User: The target is an EthD family reductase from Actinomycetota.

Target sequence: MFKAMIMLTRRDDLTHEQFAHWWLQEHAPMARELPDVRRIVFNLVEQTPDAPCDGITELWFDSREEFDAAYATEIGKNVAADSLAHLTSRLRLFVDEQSVA

Starting nanobody sequence: EVQLVESGGRLVRTGGSLRLSCAASGSVSSITDIGWFRQAPGKEREVVALIHYDIDSTWHADFVKGRFTISRDNAKNTVYLQMNSLKPEDTAVYYCAAGSEGDGILYWGQGTQVTVSS

This is the structural model for those sequences.
Amino acid sequence: MFKAMIMLTRRDDLTHEQFAHWWLQEHAPMARELPDVRRIVFNLVEQTPDAPCDGITELWFDSREEFDAAYATEIGKNVAADSLAHLTSRLRLFVDEQSVA
Amino acid sequence: EVQLVESGGRLVRTGGSLRLSCAASGSVSSITDIGWFRQAPGKEREVVALIHYDIDSTWHADFVKGRFTISRDNAKNTVYLQMNSLKPEDTAVYYCAAGSEGDGILYWGQGTQVTVSS
């Protein structure tokens, strides 16, 4: 199982409420169509003065190759483009998930 | 630590053509995505075209497919937007933007004005 985490910081001209609406109501339906994605979780980060980002996406695929292939499709390219249009920062982290409990 | 400078925006007639340039400098080897955005007065910013360096692939928004083509010249660290069959609704400030590996920050140029007259 391959896992990516994406930290998202909204555009300066968007409120947190506008970001959440776009992300959950407009972007999530697009993201669920990514080919071969096994699971998607959207995490709204608690809004505090020191919050490092506004959202964290978790994506599970069978492999890095399937992750890359999904984003190379027209659907995947549309998802990436929609993200870039609403963010000031998008940081991808590829992780080795370790279950502790 | 990526700097982007756009050029080429000007007044053109409906149906005309225009080529925009975006010169990248600084930590250019860290660029993962680069492309063009636009914003008309009173409207939201929208993505026009992108190059994804890691998969050597391009993307164009549906509203410009067949009319605009993004390309790059790696020797010059420059990205182009060839704009054909221009319409008045293409009038906007066009911005170059790049995503960077490691920090995730999107870097932006200052923009270049494109005006399409009827």
């Amino acid at each position: 199982m391959f896992k990516a985490m994406i930290m998202l910081t909204r555009r300066d001209d968007l409120t947190h409420e506008q970001f959440a609406h776009w992300w959950l109501q407009e972007h999530a339906p697009m993201a669920r169509e990514l080919p071969d994605v096994r699971r998607i979780v959207f995490n709204l980060v608690e809004q505090t003065p020191d919050a490092p980002c506004d959202g964290i996406t978790e994506l599970w695929f069978d492999s890095r190759e399937e992750f890359d292939a999904a984003y190379a499709t027209e659907i995947g390219k549309n998802v990436a483009a929609d993200s870039l249009a609403h963010l000031t920062s998008r940081l991808r982290l590829f992780v080795d998930e370790q279950s502790v409990a | 630590e990526v700097q982007l400078v756009e050029s080429g925006g000007r007044l053109v007639r409906t149906g005309g053509s225009l080529r925009l340039s975006c010169a990248a400098s600084g930590s250019v080897s860290s660029i993962t995505d680069i492309g063009w955005f636009r914003q008309a007065p009173g409207k939201e910013r929208e993505v026009v075209a992108l190059i994804h360096y890691d998969i050597d692939s391009t993307w164009h928004a549906d509203f410009v497919k067949g009319r605009f083509t993004i390309s790059r010249d790696n020797a010059k660290n420059t990205v182009y937007l060839q704009m054909n069959s221009l319409k008045p609704e293409d009038t906007a400030v066009y911005y170059c933007a790049a995503g960077s590996e490691g920090d995730g920050i999107l870097y932006w140029g200052q923009g270049t004005q494109v005006t399409v007259s009827s």

All structures and effects on binding here are computed predictions, not measurements.

The first candidate changes the binder's L to M at position 106, counting sequentially along the chain. How does it fare?

Model: Predicted binding is weaker, so the starting design remains the baseline. In CDR3, L106 rests against the target's L84, L87 and T88, and shares a backbone hydrogen bond with T88. Methionine is also hydrophobic, but it is unbranched and more flexible, and may fill this spot less well. The candidate has no reliable modelled placement, so its contacts are unknown.

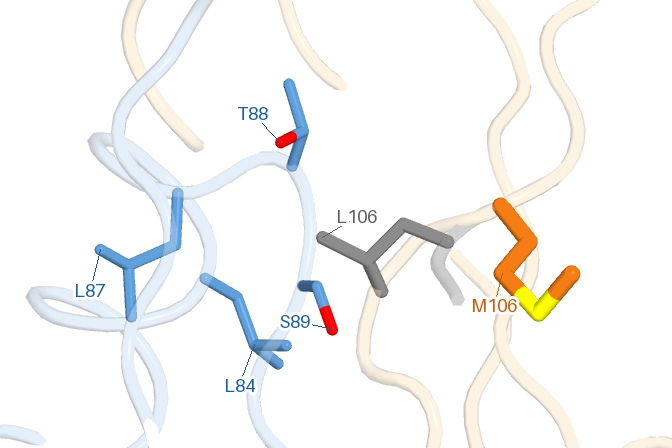
L to M at position 106, with the old side chain gray, the new one orange, and target residues L84, L87, T88 and S89 blue. Each close-up shows one of several predicted models, with close polar atoms joined by dashes; a bond that most other predictions lack is treated as absent in the text.

User: What about H to F at position 52?

Model: This edit is expected to help greatly, and the candidate becomes the baseline. In CDR2, H52 lies against K77 on a target helix, while F52 reaches both K77 and A80. A larger, nonpolar ring probably suits the lysine's hydrocarbon stem and the alanine's methyl group. The binder's I55 also gains contact with target K77, though its F37 loses target A85.

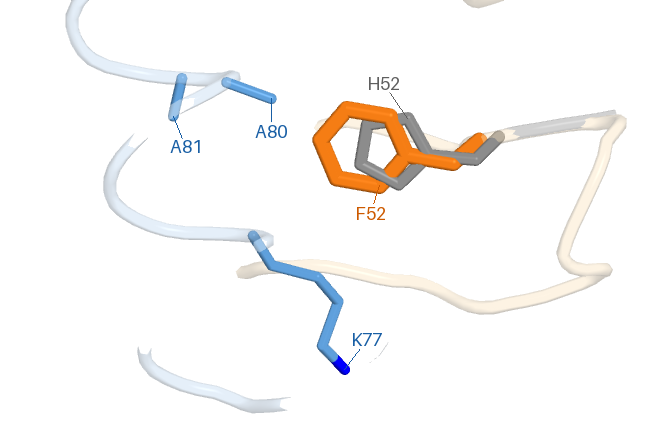
H to F at position 52, beside target residues K77, A80 and A81.

User: And E to M at position 101?

Model: It is predicted to be harmless but no real improvement, so the baseline keeps E101. Neither side chain makes consistent contact with the target from this CDR3 position, which may be why removing the charge matters little.

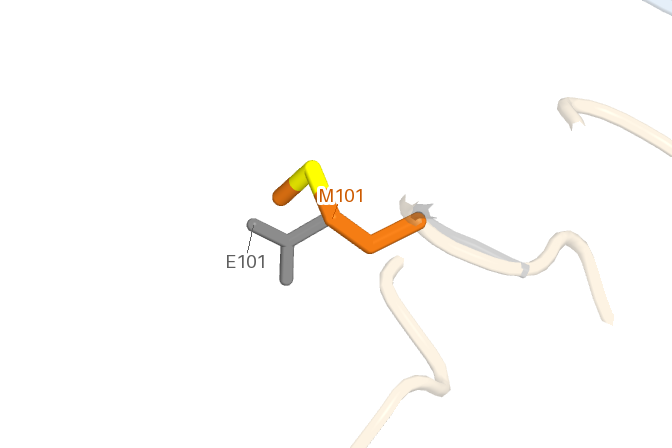
E to M at position 101, with no target residue near enough to show.

User: What happens with F to T at position 52 together with S to I at position 57?

Model: Predicted binding is much weaker, and neither edit is kept. Threonine lacks the ring that covers the target's K77 and A80, and isoleucine lacks the hydroxyl with which binder S57 hydrogen bonds to K77. Either CDR2 loss could matter, but the edits come together and yield no trustworthy arrangement of the complex.

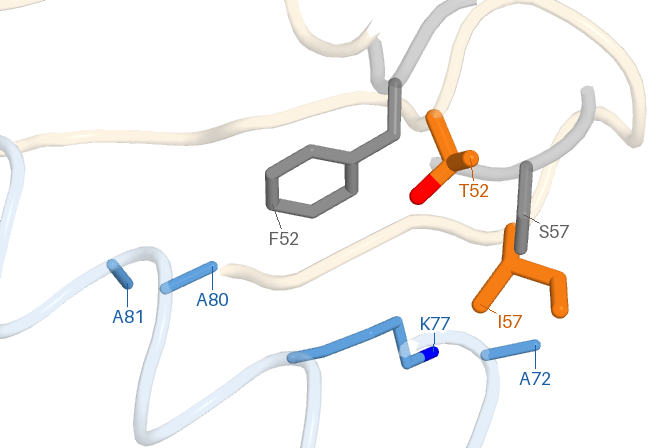
F to T at position 52 and S to I at position 57, with target residues A72, K77, A80 and A81.

User: How does I to V at position 55 do?

Model: The edit is predicted to be tolerated, with binding about level, and the baseline stands. I55 in CDR2 touches the target's A72 and K77. Valine, one carbon smaller, retains only A72, suggesting that this position's reach to K77 adds little.

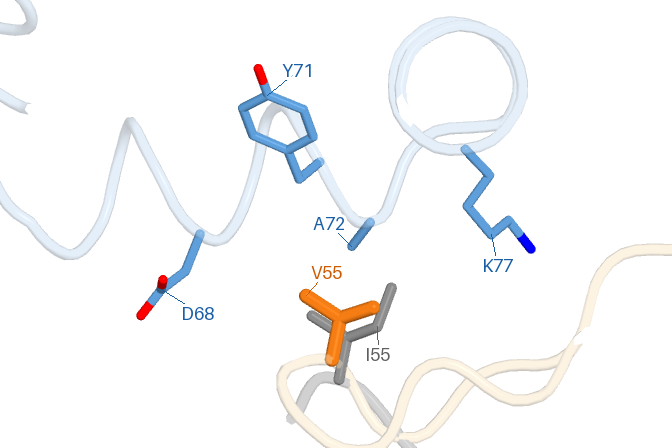
I to V at position 55, with target residues D68, Y71, A72 and K77.

User: What does G to R at position 104 do?

Model: It is expected to hurt badly, so G104 stays. This CDR3 glycine uses its backbone to hydrogen bond with S89 and with the backbone of R90, both on a target strand. Arginine loses those bonds and leans on the target's L91 instead. Having no side chain probably lets the loop approach the strand closely enough to pair with it.

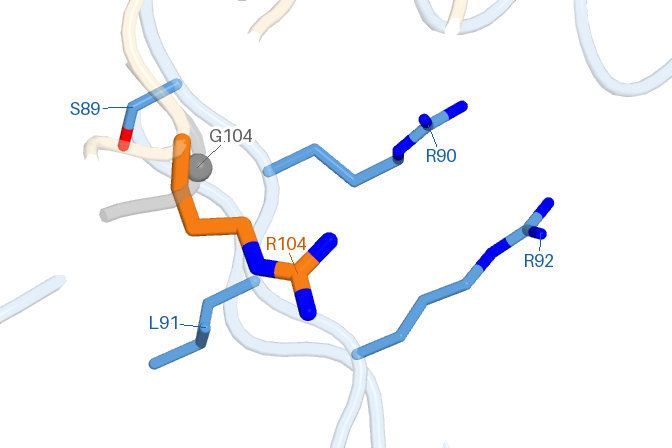
G to R at position 104, with target residues S89, R90, L91 and R92.

User: Suppose a candidate has G to V at position 102 and D to I at position 103?

Model: The pair is predicted to be very damaging and is dropped. Binder position 102 grazes the target's L91 before and after, while position 103 keeps a faint contact with L91 and loses one with S89. Farther along CDR3, L106 loses its backbone bond to target T88. Adjacent beta-branched residues may distort the loop, though this candidate cannot separate their effects.

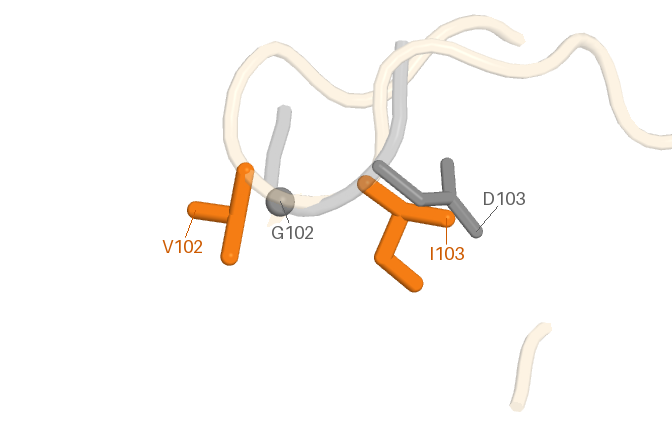
G to V at position 102 and D to I at position 103, with no target residue close enough to draw.

User: What about L to Q at position 106?

Model: Predicted binding is weaker, and leucine is retained. In the baseline, L106 contacts the target's L84 and T88 and bonds to T88's backbone, whereas glutamine only brushes T88. The binder's F37 and L50 also lose target L84, and its G104 loses the bond to target R90. New contacts, from binder D33 and I105 to L84 and from F52 to target A81, apparently do not compensate. Since nonpolar methionine also falls short, leucine's shape probably matters alongside its hydrophobicity.

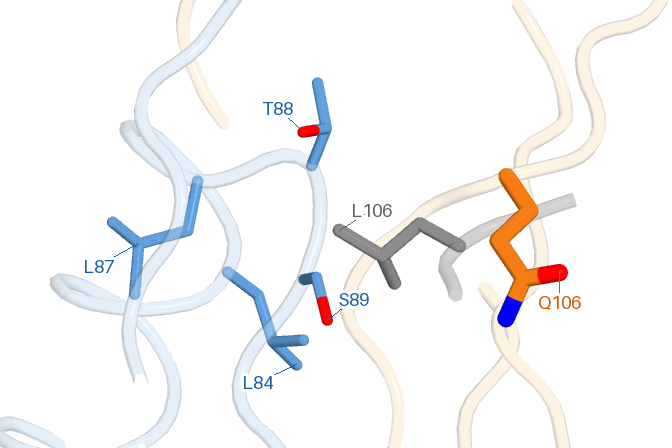
L to Q at position 106, with target residues L84, L87, T88 and S89.

User: And F to P at position 52?

Model: This is predicted to be very harmful, so F52 stays. Proline still meets the target's K77 but not A80. The binder's I55 loses K77, although its D33 gains target L84. Proline's small ring probably covers too little of the helix, and its restricted backbone may also strain CDR2.

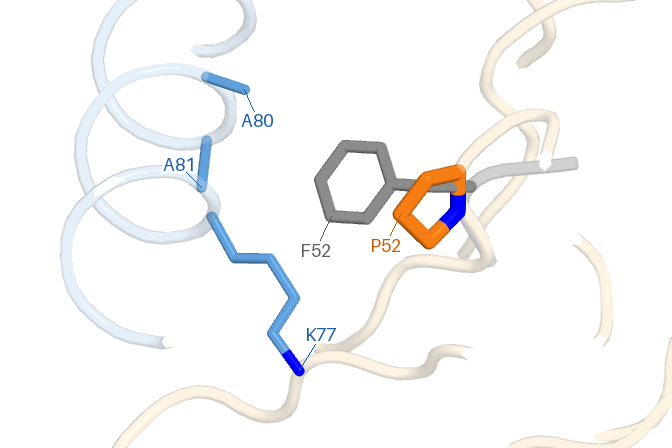
F to P at position 52, with target residues K77, A80 and A81.

User: How does W to Q at position 59 fare?

Model: Predicted binding is far weaker, and the baseline is unchanged. W59 in CDR2 lies across the target's K77 and A81 and hydrogen bonds to N78. Glutamine can form hydrogen bonds but lacks the broad aromatic face. That is a plausible cause, though the candidate is too uncertainly placed for its contacts to be read.

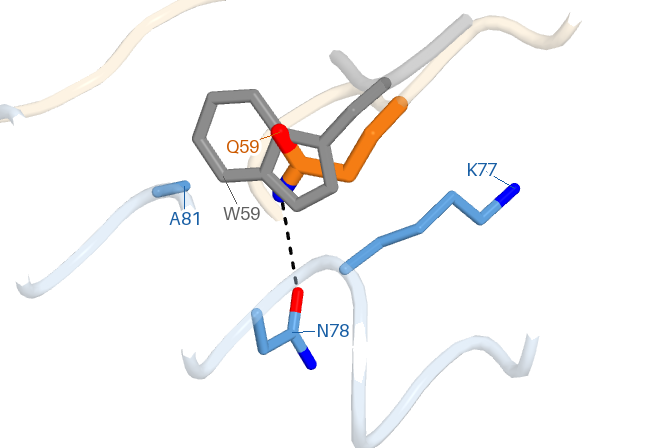
W to Q at position 59, with target residues K77, N78 and A81.

User: What comes of T to S at position 32 with G to L at position 102?

Model: Together they are predicted to be helpful, and both enter the baseline. Position 32 in CDR1 only skims the target's R90, and position 102 in CDR3 only skims its L91, with old and new residues alike. The contacts do not explain the gain, and neither edit can be credited alone.

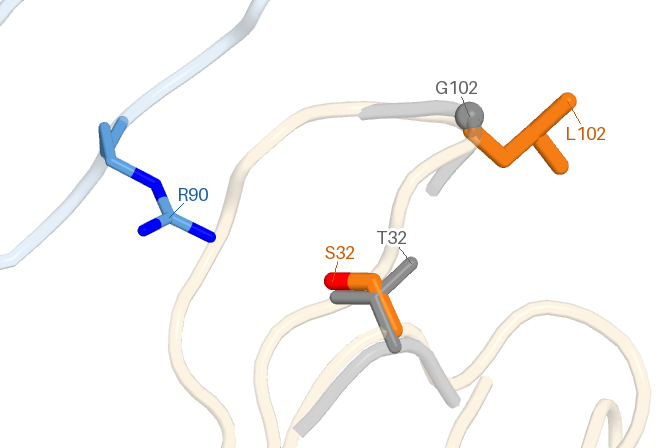
T to S at position 32 and G to L at position 102, with target residue R90.

User: How about D to Q at position 103 with L to V at position 106?

Model: These edits are expected to hurt severely and are not carried forward. Q103 lightly touches the target's S89 and R90, where D103 lightly touches S89 and L91. V106 has no consistent contact, giving up leucine's hold on target L84 and T88, including the backbone bond. The binder's F37 and L50 lose L84 too, and its G104 loses the bond to S89. Valine may be too short, but losing the aspartate could also unsettle the loop.

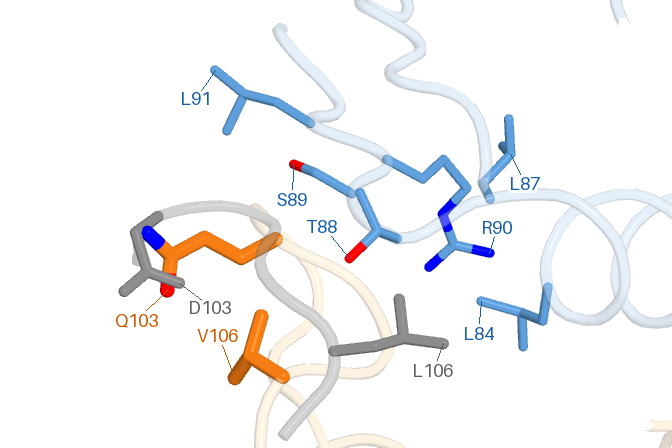
D to Q at position 103 and L to V at position 106, with target residues L84, L87, T88, S89, R90 and L91.

User: What does F to L at position 52 give?

Model: Predicted binding is weaker, so the baseline keeps phenylalanine. Leucine holds the target's K77 but loses A80, while binder D33 gains target L84 and binder I55 gains target Y71. Histidine, proline and leucine all miss A80, which suggests that this position needs a large nonpolar ring to span the helix surface.

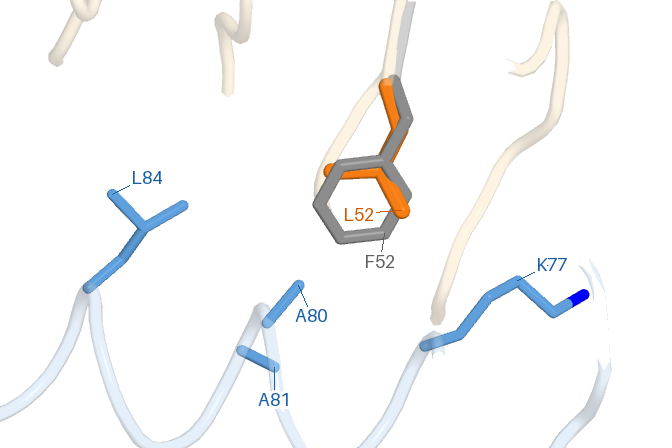
F to L at position 52, with target residues K77, A80, A81 and L84.

User: And I to V at position 55 combined with G to N at position 104?

Model: The combination is predicted to be highly damaging and is set aside. V55 again keeps the target's A72 and loses K77. N104 contacts target L91 and hydrogen bonds to its backbone, replacing glycine's bonds to S89 and R90. Binder L106 loses its bond to target T88, while binder V47 gains target A85. Because the valine edit alone is tolerated on an earlier baseline, asparagine is the likelier cause, apparently disrupting the strand pairing as arginine does.

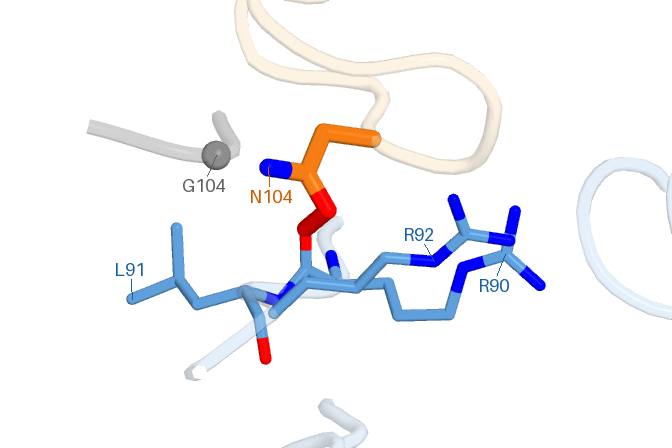
G to N at position 104, with the old binder overlaid on the new pose beside target residues R90, L91 and R92.

User: What happens with D to Y at position 103?

Model: Predicted binding is much weaker, and D103 stays. Aspartate only grazes the target's S89 and L91, and tyrosine only L91. Yet binder L106 loses its backbone bond to target T88, and binder V47 loses target A81. Every candidate so far that replaces D103 fares poorly, and this one isolates the position. Aspartate may therefore support the shape of CDR3 despite making little direct contact.

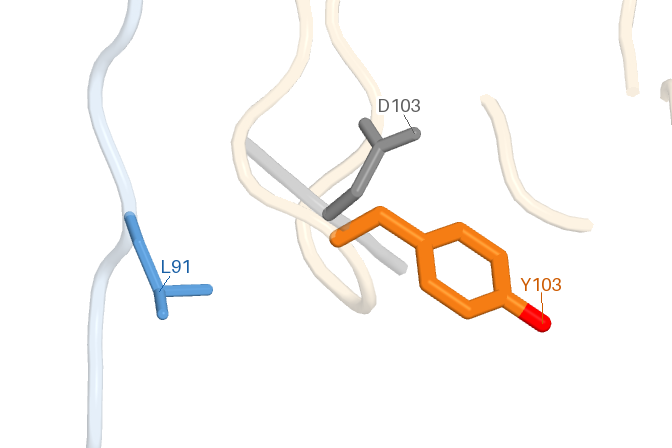
D to Y at position 103, with target residue L91.

User: How does E to S at position 101 do?

Model: Predicted binding is essentially unchanged, and the edit is not adopted. On this baseline, both residues make only glancing contact with the target's L91. In the binder's framework, R45 gains target R11 and V47 loses target A81. As with methionine, the side chain at 101 seems to matter little.

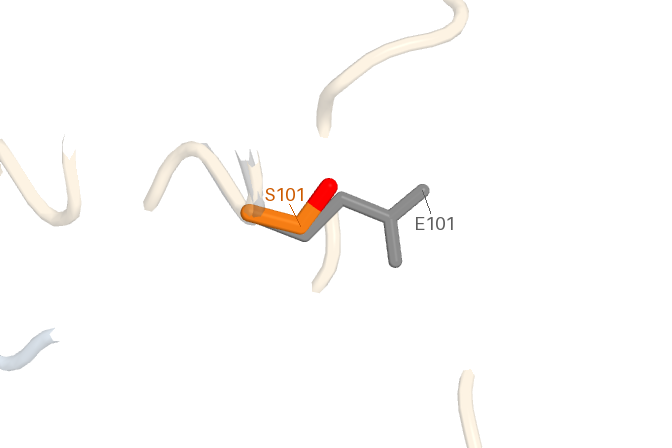
E to S at position 101, with no target residue near enough to appear.

User: What about G to L at position 99?

Model: The edit is predicted to be advantageous, and this candidate becomes the baseline. G99 in CDR3 has no stable contact with the target, whereas leucine reaches its L84 and R90. The binder's D33 also gains contact with L84. Leucine probably fills space between the helix and the strand, meeting L84's nonpolar side chain and the hydrocarbon part of R90.

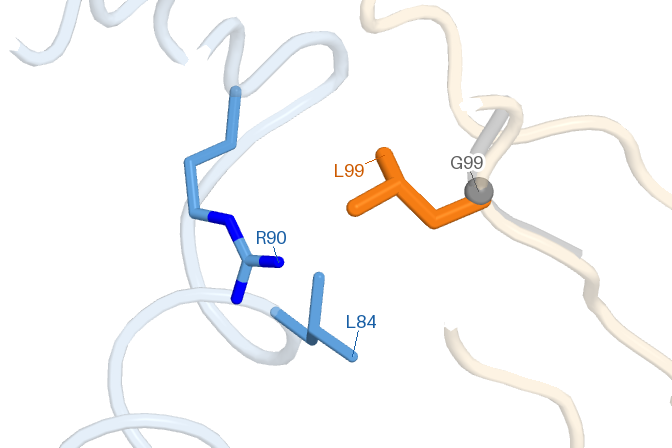
G to L at position 99, with target residues L84 and R90.

User: Which candidate is best overall, and what does this target want from a binder?

Model: The best carries T to S at position 32, H to F at position 52, G to L at position 99 and G to L at position 102. Its predicted binding is much stronger than the starting design's, and its interface is modelled with confidence.

Final sequence: EVQLVESGGRLVRTGGSLRLSCAASGSVSSISDIGWFRQAPGKEREVVALIFYDIDSTWHADFVKGRFTISRDNAKNTVYLQMNSLKPEDTAVYYCAALSELDGILYWGQGTQVTVSS

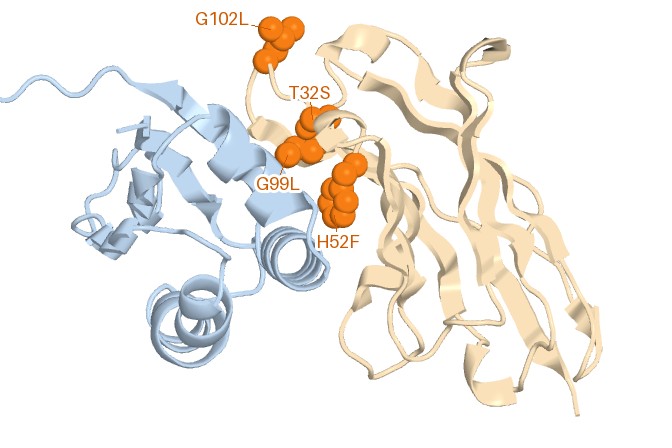
The whole final complex, with the target pale blue, the binder pale orange, and side chains that differ from the start as orange spheres.

The predictions favor broad nonpolar cover of the target helix from K77 to L84. That means aromatic rings at binder positions 52 and 59, with phenylalanine spanning the target's K77 and A80, and tryptophan covering K77 and A81 while bonding to N78. The binder's S57 and the backbone of its T58 add hydrogen bonds to K77, and its F37, L50 and L99 gather around target L84.

Along the target strand from T88 to R90, the predictions favor backbone pairing with CDR3, supported by glycine at 104, leucine at 106 and, probably indirectly, aspartate at 103. Salt bridges join binder D33, E44 and D54 to target R90, R11 and R92 respectively, though no candidate tests them.

Valine at binder position 55 and methionine or serine at 101 are predicted to be tolerated. The edits to avoid, on these predictions, are those that remove the aromatic rings at 52 or 59, add a side chain at 104, or replace D103 or L106.